A binder to this site on a RidA family protein from Paracoccaceae had to contend with mixed chemistry: a helical face rich in alanine and glycine, several acidic side chains, and flanking loops with exposed backbone.

Target sequence: MKDRIFSGSPAEDFAGFAKAVIDGPVIHVSGSLGPDADGTFPDSVEAQLENALASVSGALEQAGASLADVKTVRVYITEAGFAKGVAQVLKTHFDAVRPTNTLLVCQLPAPGAKVEIEVSASRR

Starting nanobody (VHH): EVQLVESGGGLVQPGGSLRLSCAASGFTGGALIMSWVRQAPGKGLEWIGRIYLTGSADYNPSLKSLVTISRDNSKNTLYLQMNSLRAEDTATYYCARDNFFQDYYSGSRLAALDYWGQGTTVTVSS

Structure prediction before any mutation:
């Protein structure tokens, strides 16, 4: 499994997934939540999304890529009212990159989670 | 190569102000979240705060009234503004990158910092 990147989260073993998969030029990154380093969730959806993007960026870095290589973005928020704050954070990180985007309102599986982000990237 | 270079340290009188800078370069994965940390002589590391790419900052509650963190993304530079300095603020000040790739349950903000600068020394003395 040389093309699998693992963050070390116990959930990866328990639920049988990787943080990222390298598939030729394409890198698939699992949906990422935005807890702080101590496992707690910041109250702000914006701070959670910035934490999640840092996690995604770290995974891409392990694959020899960066957020500049992202092609598709899916964002899942727990309340429609979070959409404006999420858009501001996405603009800060992706304005020069312009990936595709899908935004959905749904429940998330972790207490306190307000946002999850899923990306794919291409190294070229 | 990844580099973090702090500057702006020096001797300052009690009650004075100082602005430290941290120039970041070589980050492929991004310097998205960055922290300031200090270490007083003979003491452990103390986390000061962090700043997100958007410019939003979180602070150690015990230092929140004394410091302001900002960044200029066009220059890849972070700043630490310190006001009303006291003798106990004498320390070496470091900037560091927050790494959120590793296990979320480390339990320590300091353990999440993967690249560190060399530090700049601030001395508050009459």
């Amino acid at each position: 499994m040389k093309d699998r990147i693992f963050s070390g989260s116990p959930a990866e073993d328990f639920a049988g997934f990787a943080k990222a998969v390298i598939d030729g030029p394409v890198i698939h990154v699992s949906g990422s939540l935005g807890p702080d380093a101590d496992g707690t969730f910041p109250d702000s959806v914006e701070a959670q999304l910035e934490n999640a993007l840092a996690s995604v960026s770290g995974a891409l870095e392990q694959a020899g890529a960066s957020l500049a290589d992202v092609k598709t973005v899916r964002v899942y928020i727990t309340e429609a009212g979070f959409a404006k704050g999420v858009a501001q954070v996405l603009k800060t990180h992706f304005d020069a990159v312009r990936p595709t985007n899908t935004l959905l309102v749904c429940q998330l599986p972790a207490p306190g989670a307000k946002v999850e982000i899923e990306v794919s990237a291409s190294r070229r | 190569e990844v580099q973090l270079v702090e500057s702006g340290g020096g001797l300052v009188q009690p009650g004075g102000s100082l602005r430290l800078s941290c120039a970041a370069s070589g980050f492929t994965g991004g310097a998205l979240i960055m922290s300031w940390v200090r270490q007083a002589p003979g003491k452990g590391l103390e986390w000061i705060g962090r700043i997100y790419l958007t410019g939003s900052a979180d602070y150690n509650p015990s230092l929140k009234s004394l410091v302001t963190i900002s960044r200029d993304n066009s220059k890849n530079t972070l700043y630490l503004q310190m006001n009303s300095l006291r003798a106990e603020d004498t320390a070496t000040y470091y900037c560091a990158r927050d790494n959120f790739f590793q296990d979320y349950y480390s339990g320590s903000r300091l353990a999440a910092l993967d690249y560190w600068g060399q530090g700049t020394t601030v001395t508050v003395s009459s």

Numbering runs sequentially along each chain, without an antibody scheme. Structures and effects alike came from computational prediction, and none was confirmed by experiment.

At the start, the binder's CDR1 and CDR2 lay mainly against the target's helices, while CDR3 spanned helix and loops. Each variant was made by editing the template, meaning the best binder so far.

## T28A/S108P

Thr28 in CDR1 grazed target Ala65 and Ser66, and Ser108 in CDR3 grazed target Ala37. With alanine and proline in their places, predicted binding was much weaker. Ala28 still brushed target Ser66, while Pro108 made no lasting contact. Such small contact changes did not explain the result, although proline may have distorted CDR3.

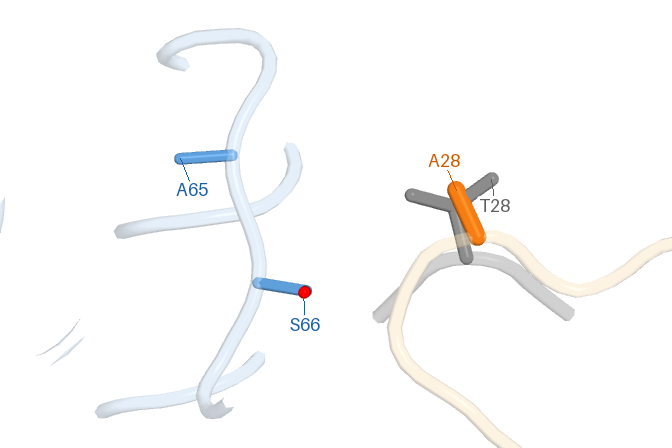
T28A beside target Ala65 and Ser66, with the old side chain gray, the new one orange and target residues blue. These views use one predicted model apiece and draw its polar contacts as dashes; the text follows the consensus of the predictions, so the two can differ.

## Q102R/D103F

Gln102 and Asp103 in CDR3 each touched target Ser7 only lightly. Changing them to arginine and phenylalanine was expected to enhance affinity, and this variant became the template.

Arg102 hydrogen-bonded to the backbone of target Phe6. Phe103 formed a backbone-to-backbone hydrogen bond with target Ser7 and lay against Gly8, Ser9 and Pro10, though binder Tyr104 lost its packing against target Pro35. Together the edits probably secured this target loop, pairing its backbone groups and covering its small residues with a flat ring.

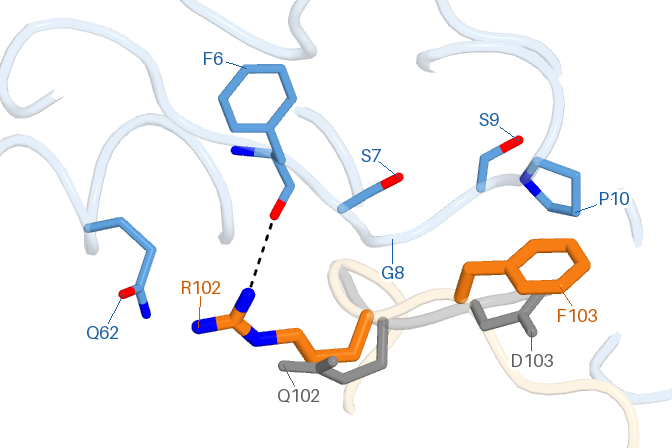
Q102R/D103F with target Phe6 through Pro10 and Gln62.

## Y52E/Y104H

Tyr52 in CDR2 rested on target Ala47 and Glu50 and hydrogen-bonded to Asn51, while Tyr104 skimmed target Ala37. Glutamate and histidine here were predicted to destabilize the complex greatly. The binder could not be placed reliably. A plausible cause was the exchange of a packed ring for a negative charge beside target Glu50.

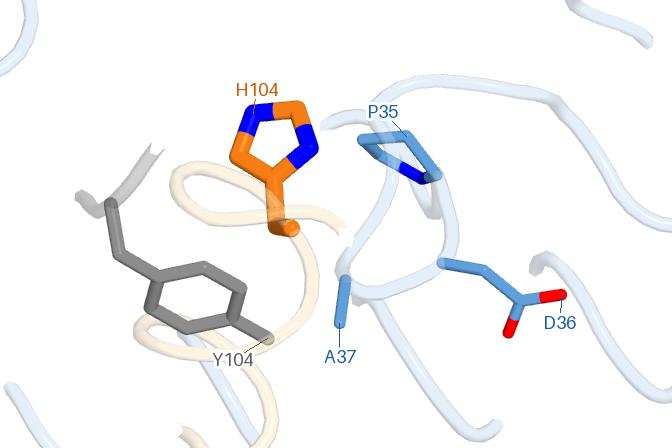
Y104H laid onto the template's pose, near target Pro35, Asp36 and Ala37.

## F101N/R109S

Phe101 in CDR3 sat between target loop residues Ile5, Phe6, Ser7 and Lys19 and helix residues Gly58, Ala59 and Gln62. Binder Arg109 just reached target Asp36. Predicted binding became far weaker with asparagine and serine, and no dependable pose emerged. A small, polar amide probably could not fill the ring's space, though the loss of arginine may also have mattered.

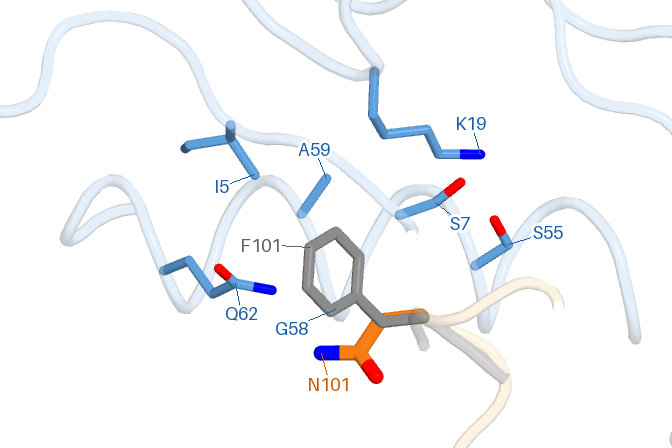
F101N among target Ile5, Ser7, Lys19, Gly58, Ala59 and Gln62.

## G29L/R50E

The backbone of Gly29 in CDR1 hydrogen-bonded to target Ser57 and Glu61, and Arg50 in CDR2 formed a salt bridge with target Asp36. Leucine and glutamate were expected to reduce affinity sharply. The binding geometry was left uncertain. Glutamate would likely repel Asp36, and leucine may have crowded a close backbone approach.

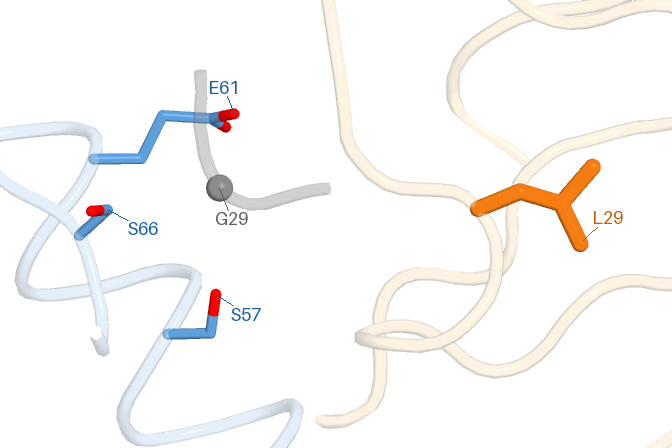
G29L superimposed on the template's pose, with target Ser57, Glu61 and Ser66.

## G29R/L32K

This variant put positive charges in CDR1 at Gly29, whose backbone bonded to target Ser57 and Glu61, and at Leu32, which leaned on target His93. Predicted binding was much weaker, with no trustworthy pose. Despite the target's acidic groups, these positions may have needed a close fit more than an opposite charge.

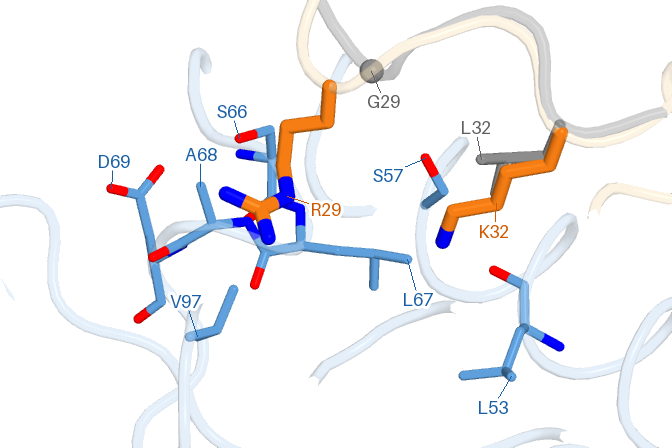
G29R/L32K laid onto the template's pose, near target Leu53, Ser57 and Ser66 through Asp69.

## R102I/R109Q

In CDR3, Arg102 bonded to the backbone of target Phe6, and Arg109 lightly touched target Asp36. Substituting isoleucine and glutamine was predicted to destabilize the complex severely. The binder's position was unresolved. Isoleucine has no side-chain hydrogen bond donor, and removing two positive charges may also have lessened attraction to this acidic site.

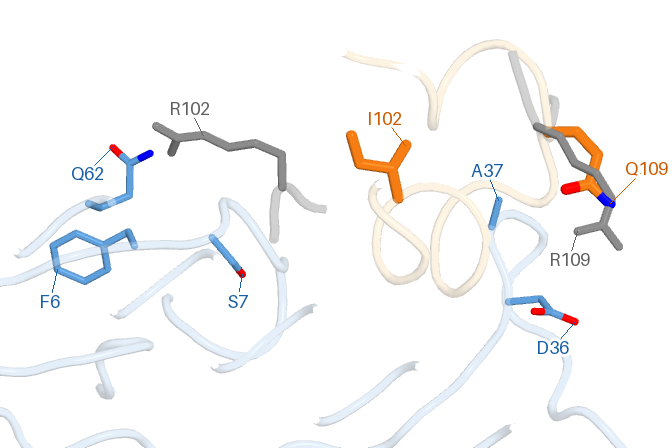
R102I/R109Q overlaid on the template's pose, with target Phe6, Ser7, Asp36, Ala37 and Gln62.

## T28R/R50K

Binder Thr28 made glancing contact with target Glu61, Ala65 and Ser66, while Arg50 paired with target Asp36. Predicted binding was stronger with arginine at 28 and lysine at 50, and both entered the template.

Arg28 lay along target Gly64 and Ala65 and hydrogen-bonded to the Gly64 backbone. Lys50 kept the salt bridge and added a hydrogen bond to target Asn51. Elsewhere, binder Arg109 gained a salt bridge to target Asp36 and Phe100 met target Ala37, although Gly29 lost its bond to target Ser57. Closer engagement of either target loop could have explained the gain.

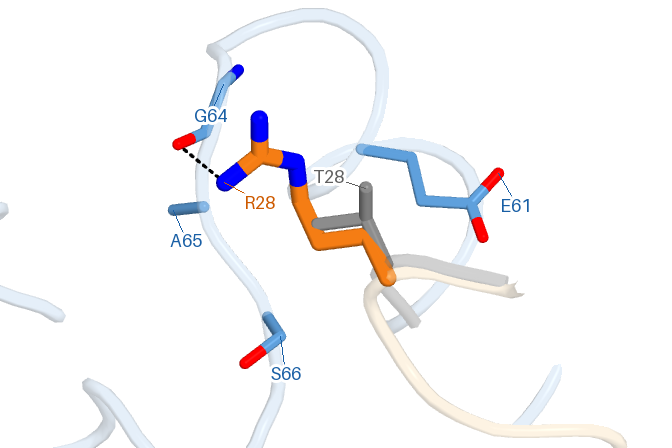
T28R beside target Glu61, Gly64, Ala65 and Ser66.

## L32H/S108Y

Binder Leu32 packed against target His93, and Ser108 brushed target Ala37 and Asp38. Introducing histidine and tyrosine was expected to reduce affinity greatly. No reliable pose was available to show why. Histidine may have been too polar for the leucine's place, or tyrosine too bulky for the serine's.

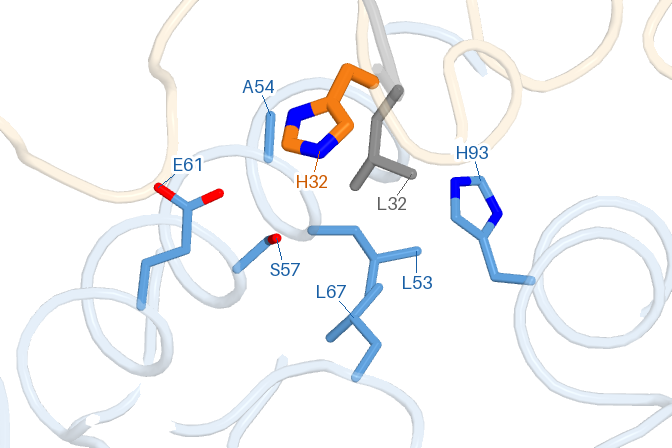
L32H laid onto the template's pose, near target Leu53, Ser57, Leu67 and His93.

## K50N/F101H

Binder Lys50 engaged target Asp36 and Asn51, while Phe101 filled the space between target Ile5 and the helix at Gly58. With asparagine and histidine, predicted binding was far weaker.

Asn50 had no persistent partner, and His101 packed only against target Ser55. Binder Phe103 also lost its contacts with target Ser7, Gly8 and Ser9. The variant apparently gave up a charge pair and a hydrophobic anchor at once, loosening the adjoining part of CDR3.

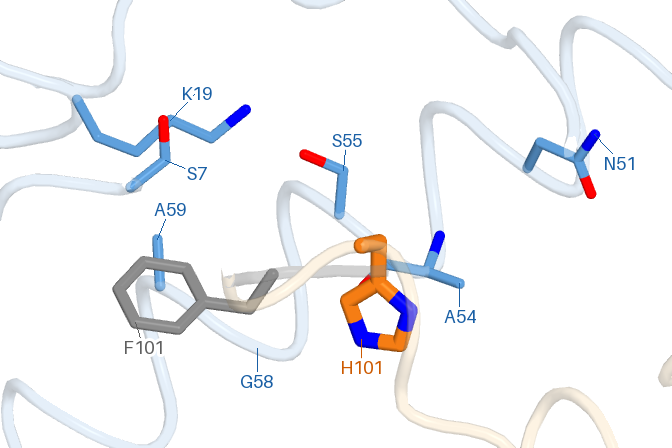
F101H with target Ser7, Lys19, Ser55, Gly58 and Ala59.

## K50R/Y52E

Binder Lys50, partner to target Asp36 and Asn51, reverted to arginine, and Tyr52, which contacted target Ala47, Glu50 and Asn51, became glutamate. The pair was predicted to destabilize the complex strongly, leaving no well-defined pose. Earlier templates had accommodated Arg50, so Y52E was the likelier cause, perhaps through lost packing and repulsion from target Glu50.

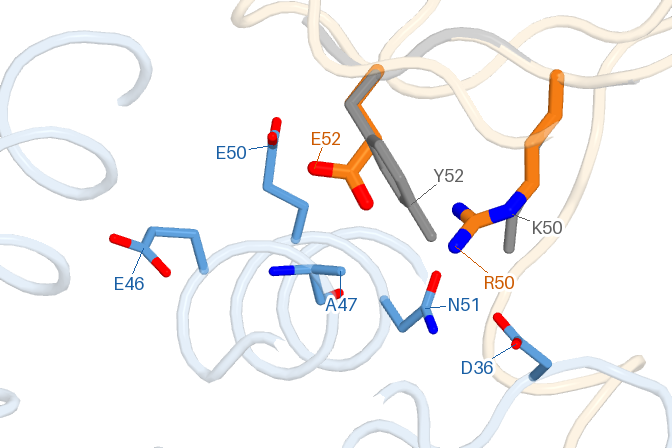
K50R/Y52E overlaid on the template's pose, with target Asp36, Ala47, Glu50 and Asn51.

## R28L/N99Q

Binder Arg28 bonded to target Gly64 and lay against it and Ala65. Asn99 in CDR3 only skirted target Ala54, Gly58 and Glu61. Leucine and glutamine were predicted to stabilize the complex, and both were carried forward.

Leu28 gave up the hydrogen bond but packed against target Glu61, Gly64 and Ala65. The longer Gln99 settled onto target Gly58, and binder Gly29 regained its bond to target Ser57. A snugger fit along the helix probably outweighed the lost bond, though neither edit was tested alone.

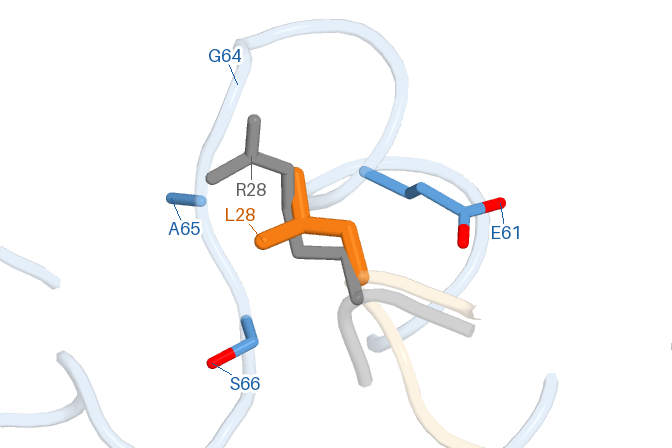
R28L beside target Glu61, Gly64, Ala65 and Ser66.

## G29E/R109Y

Binder Gly29 held target Ser57 and Glu61 through its backbone, and Arg109 now formed salt bridges with target Asp36 and Asp38. Glutamate and tyrosine made predicted binding much weaker.

Glu29 hydrogen-bonded to target Ser66 and the Leu67 backbone, but binder Leu28 came away from target Gly64 and Ala65. Tyr109 touched target Asp36 without pairing its charge. The new bonds apparently could not offset a shifted CDR1 and the missing salt bridges.

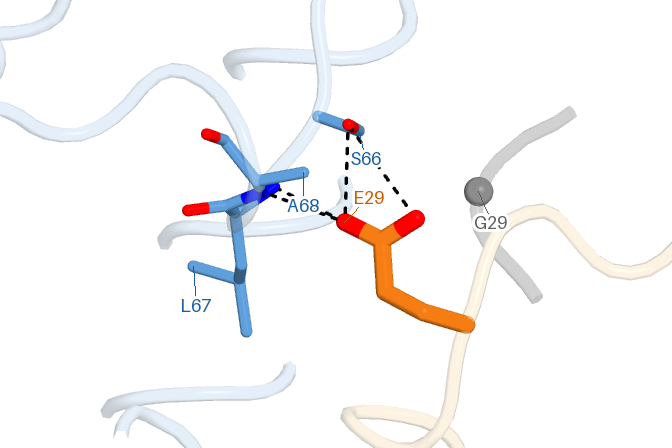
G29E near target Ser66, Leu67 and Ala68, with the old binder laid onto the new pose.

## L32Y/S56P

Binder Leu32 rested against target His93, whereas Ser56 in CDR2 had no regular target contact. Tyrosine and proline were expected to reduce affinity. Tyr32 kept the His93 contact and reached target Ser57 and Leu67, binder Ile33 gained target Glu50, and Pro56 stayed out of contact. The added packing did not explain the decline, which may have reflected backbone strain from proline.

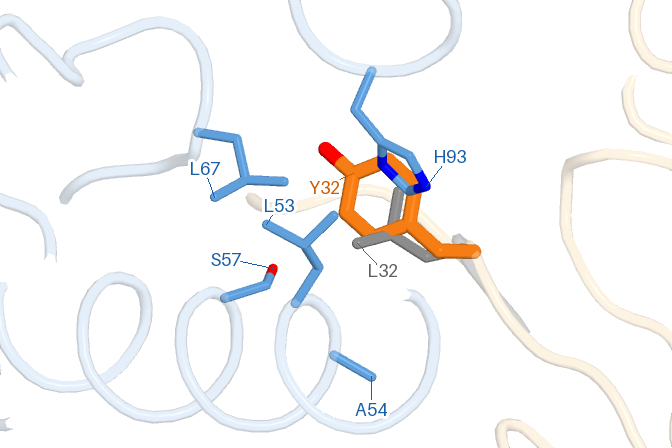
L32Y among target Leu53, Ala54, Ser57, Leu67 and His93.

## L28I/F101E

Binder Leu28 covered target Glu61, Gly64 and Ala65, and Phe101 nestled among target Ile5, Ser7, Lys19, Gly58, Ala59 and Gln62. Predicted binding was weaker with isoleucine and glutamate. Ile28 retained only target Glu61, Glu101 scarcely touched the ring's former site, and binder Phe103 lost its backbone bond to target Ser7. A carboxylate probably suited this space poorly, and isoleucine's different branching may have added to the loss.

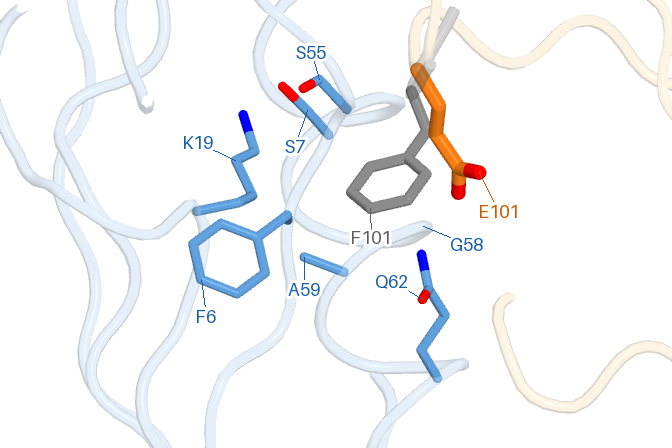
F101E with target Ser7, Lys19, Gly58, Ala59 and Gln62.

## G29H/I33V

In CDR1, Gly29 bonded to target Ser57 and Glu61, and Ile33 sat on target Ala54. The change to histidine and valine was predicted to destabilize the complex. His29 lay against target Leu67 and Ala68, binder Leu28 lost its packing, and the shorter Val33 only grazed target Glu50 and Ala54. A side chain at 29 again seemed to displace the loop.

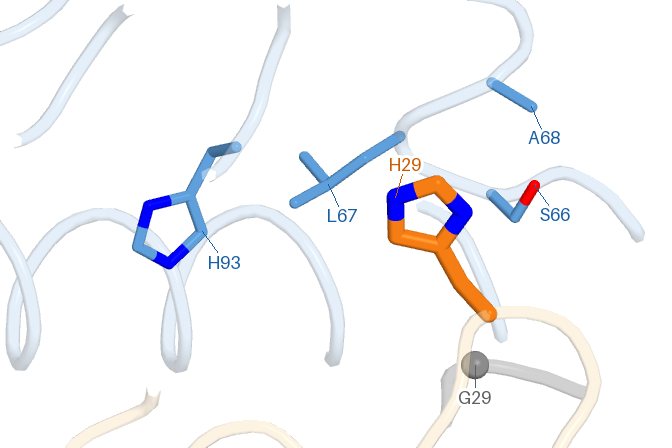
G29H near target Ser66, Leu67, Ala68 and His93, with the old binder laid onto the new pose.

## K50Q/Q99T

Binder Lys50 linked target Asp36 and Asn51, and Gln99 rested on target Gly58. Glutamine and threonine were expected to reduce affinity substantially. Gln50 offered Asp36 a hydrogen bond in place of the salt bridge, and Thr99 made no consistent contact, although binder Phe101 gained target Phe6. Lost charge at 50 and shorter reach at 99 were both plausible causes.

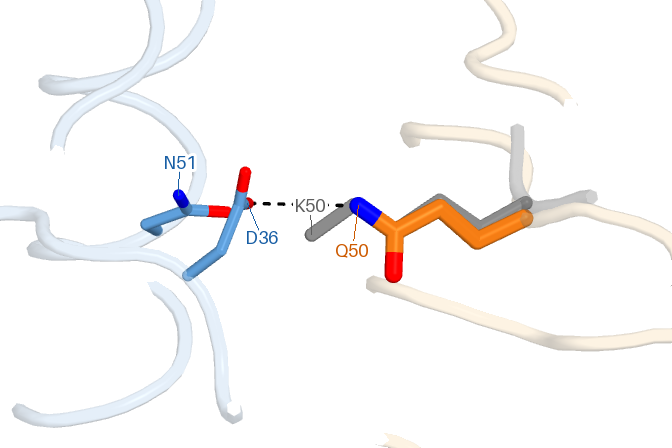
K50Q with target Asp36 and Asn51.

## The final design

The best design overall came from the R28L/N99Q variant and differed from the start by T28L/R50K/N99Q/Q102R/D103F. Its predicted binding was much stronger than the starting nanobody's, and its interface was modelled with confidence.

Final sequence: EVQLVESGGGLVQPGGSLRLSCAASGFLGGALIMSWVRQAPGKGLEWIGKIYLTGSADYNPSLKSLVTISRDNSKNTLYLQMNSLRAEDTATYYCARDQFFRFYYSGSRLAALDYWGQGTTVTVSS

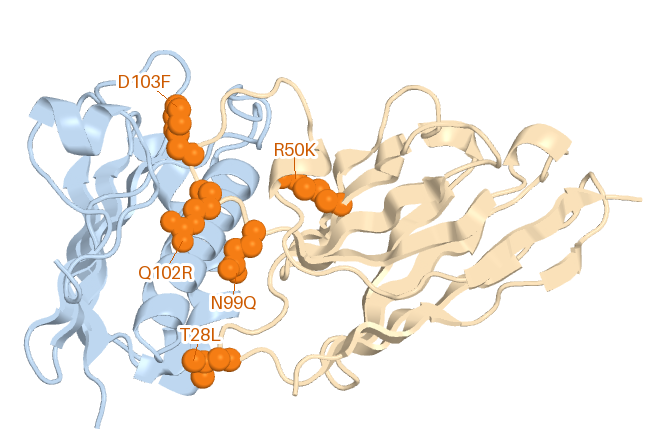
The final complex, with the target pale blue, the binder pale orange and side chains that differ from the start as orange spheres.

## What the target wanted from a binder

Because edits came in pairs, preferences at single positions remained inferences. In CDR3, the predictions favored an aromatic Phe101 between target Ile5 and the helix at Gly58, with Gln99 long enough to reach that helix. They also favored a hydrogen bond donor at 102 and a ring at 103 along the target loop from Phe6 to Pro10.

Near target Asp36 and Asp38, they favored positive charge, supplied by binder Lys50 and Arg109. In CDR1, they favored Gly29 for close backbone bonding, with nonpolar Leu28, Leu32 and Ile33 around it. Binder Tyr52, Leu53 and Thr54 around target Glu50, Phe100 by target Ala37, and the salt bridge from Arg97 to target Glu61 also carried the interface, though of these only Tyr52 was varied.

The predictions argued against a large side chain at binder position 29, a neutral or acidic residue at 50, glutamate at 52, polar replacements at 101 and loss of charge at 109. More tentatively, they disfavored replacing Leu32 or placing proline at 56 or 108.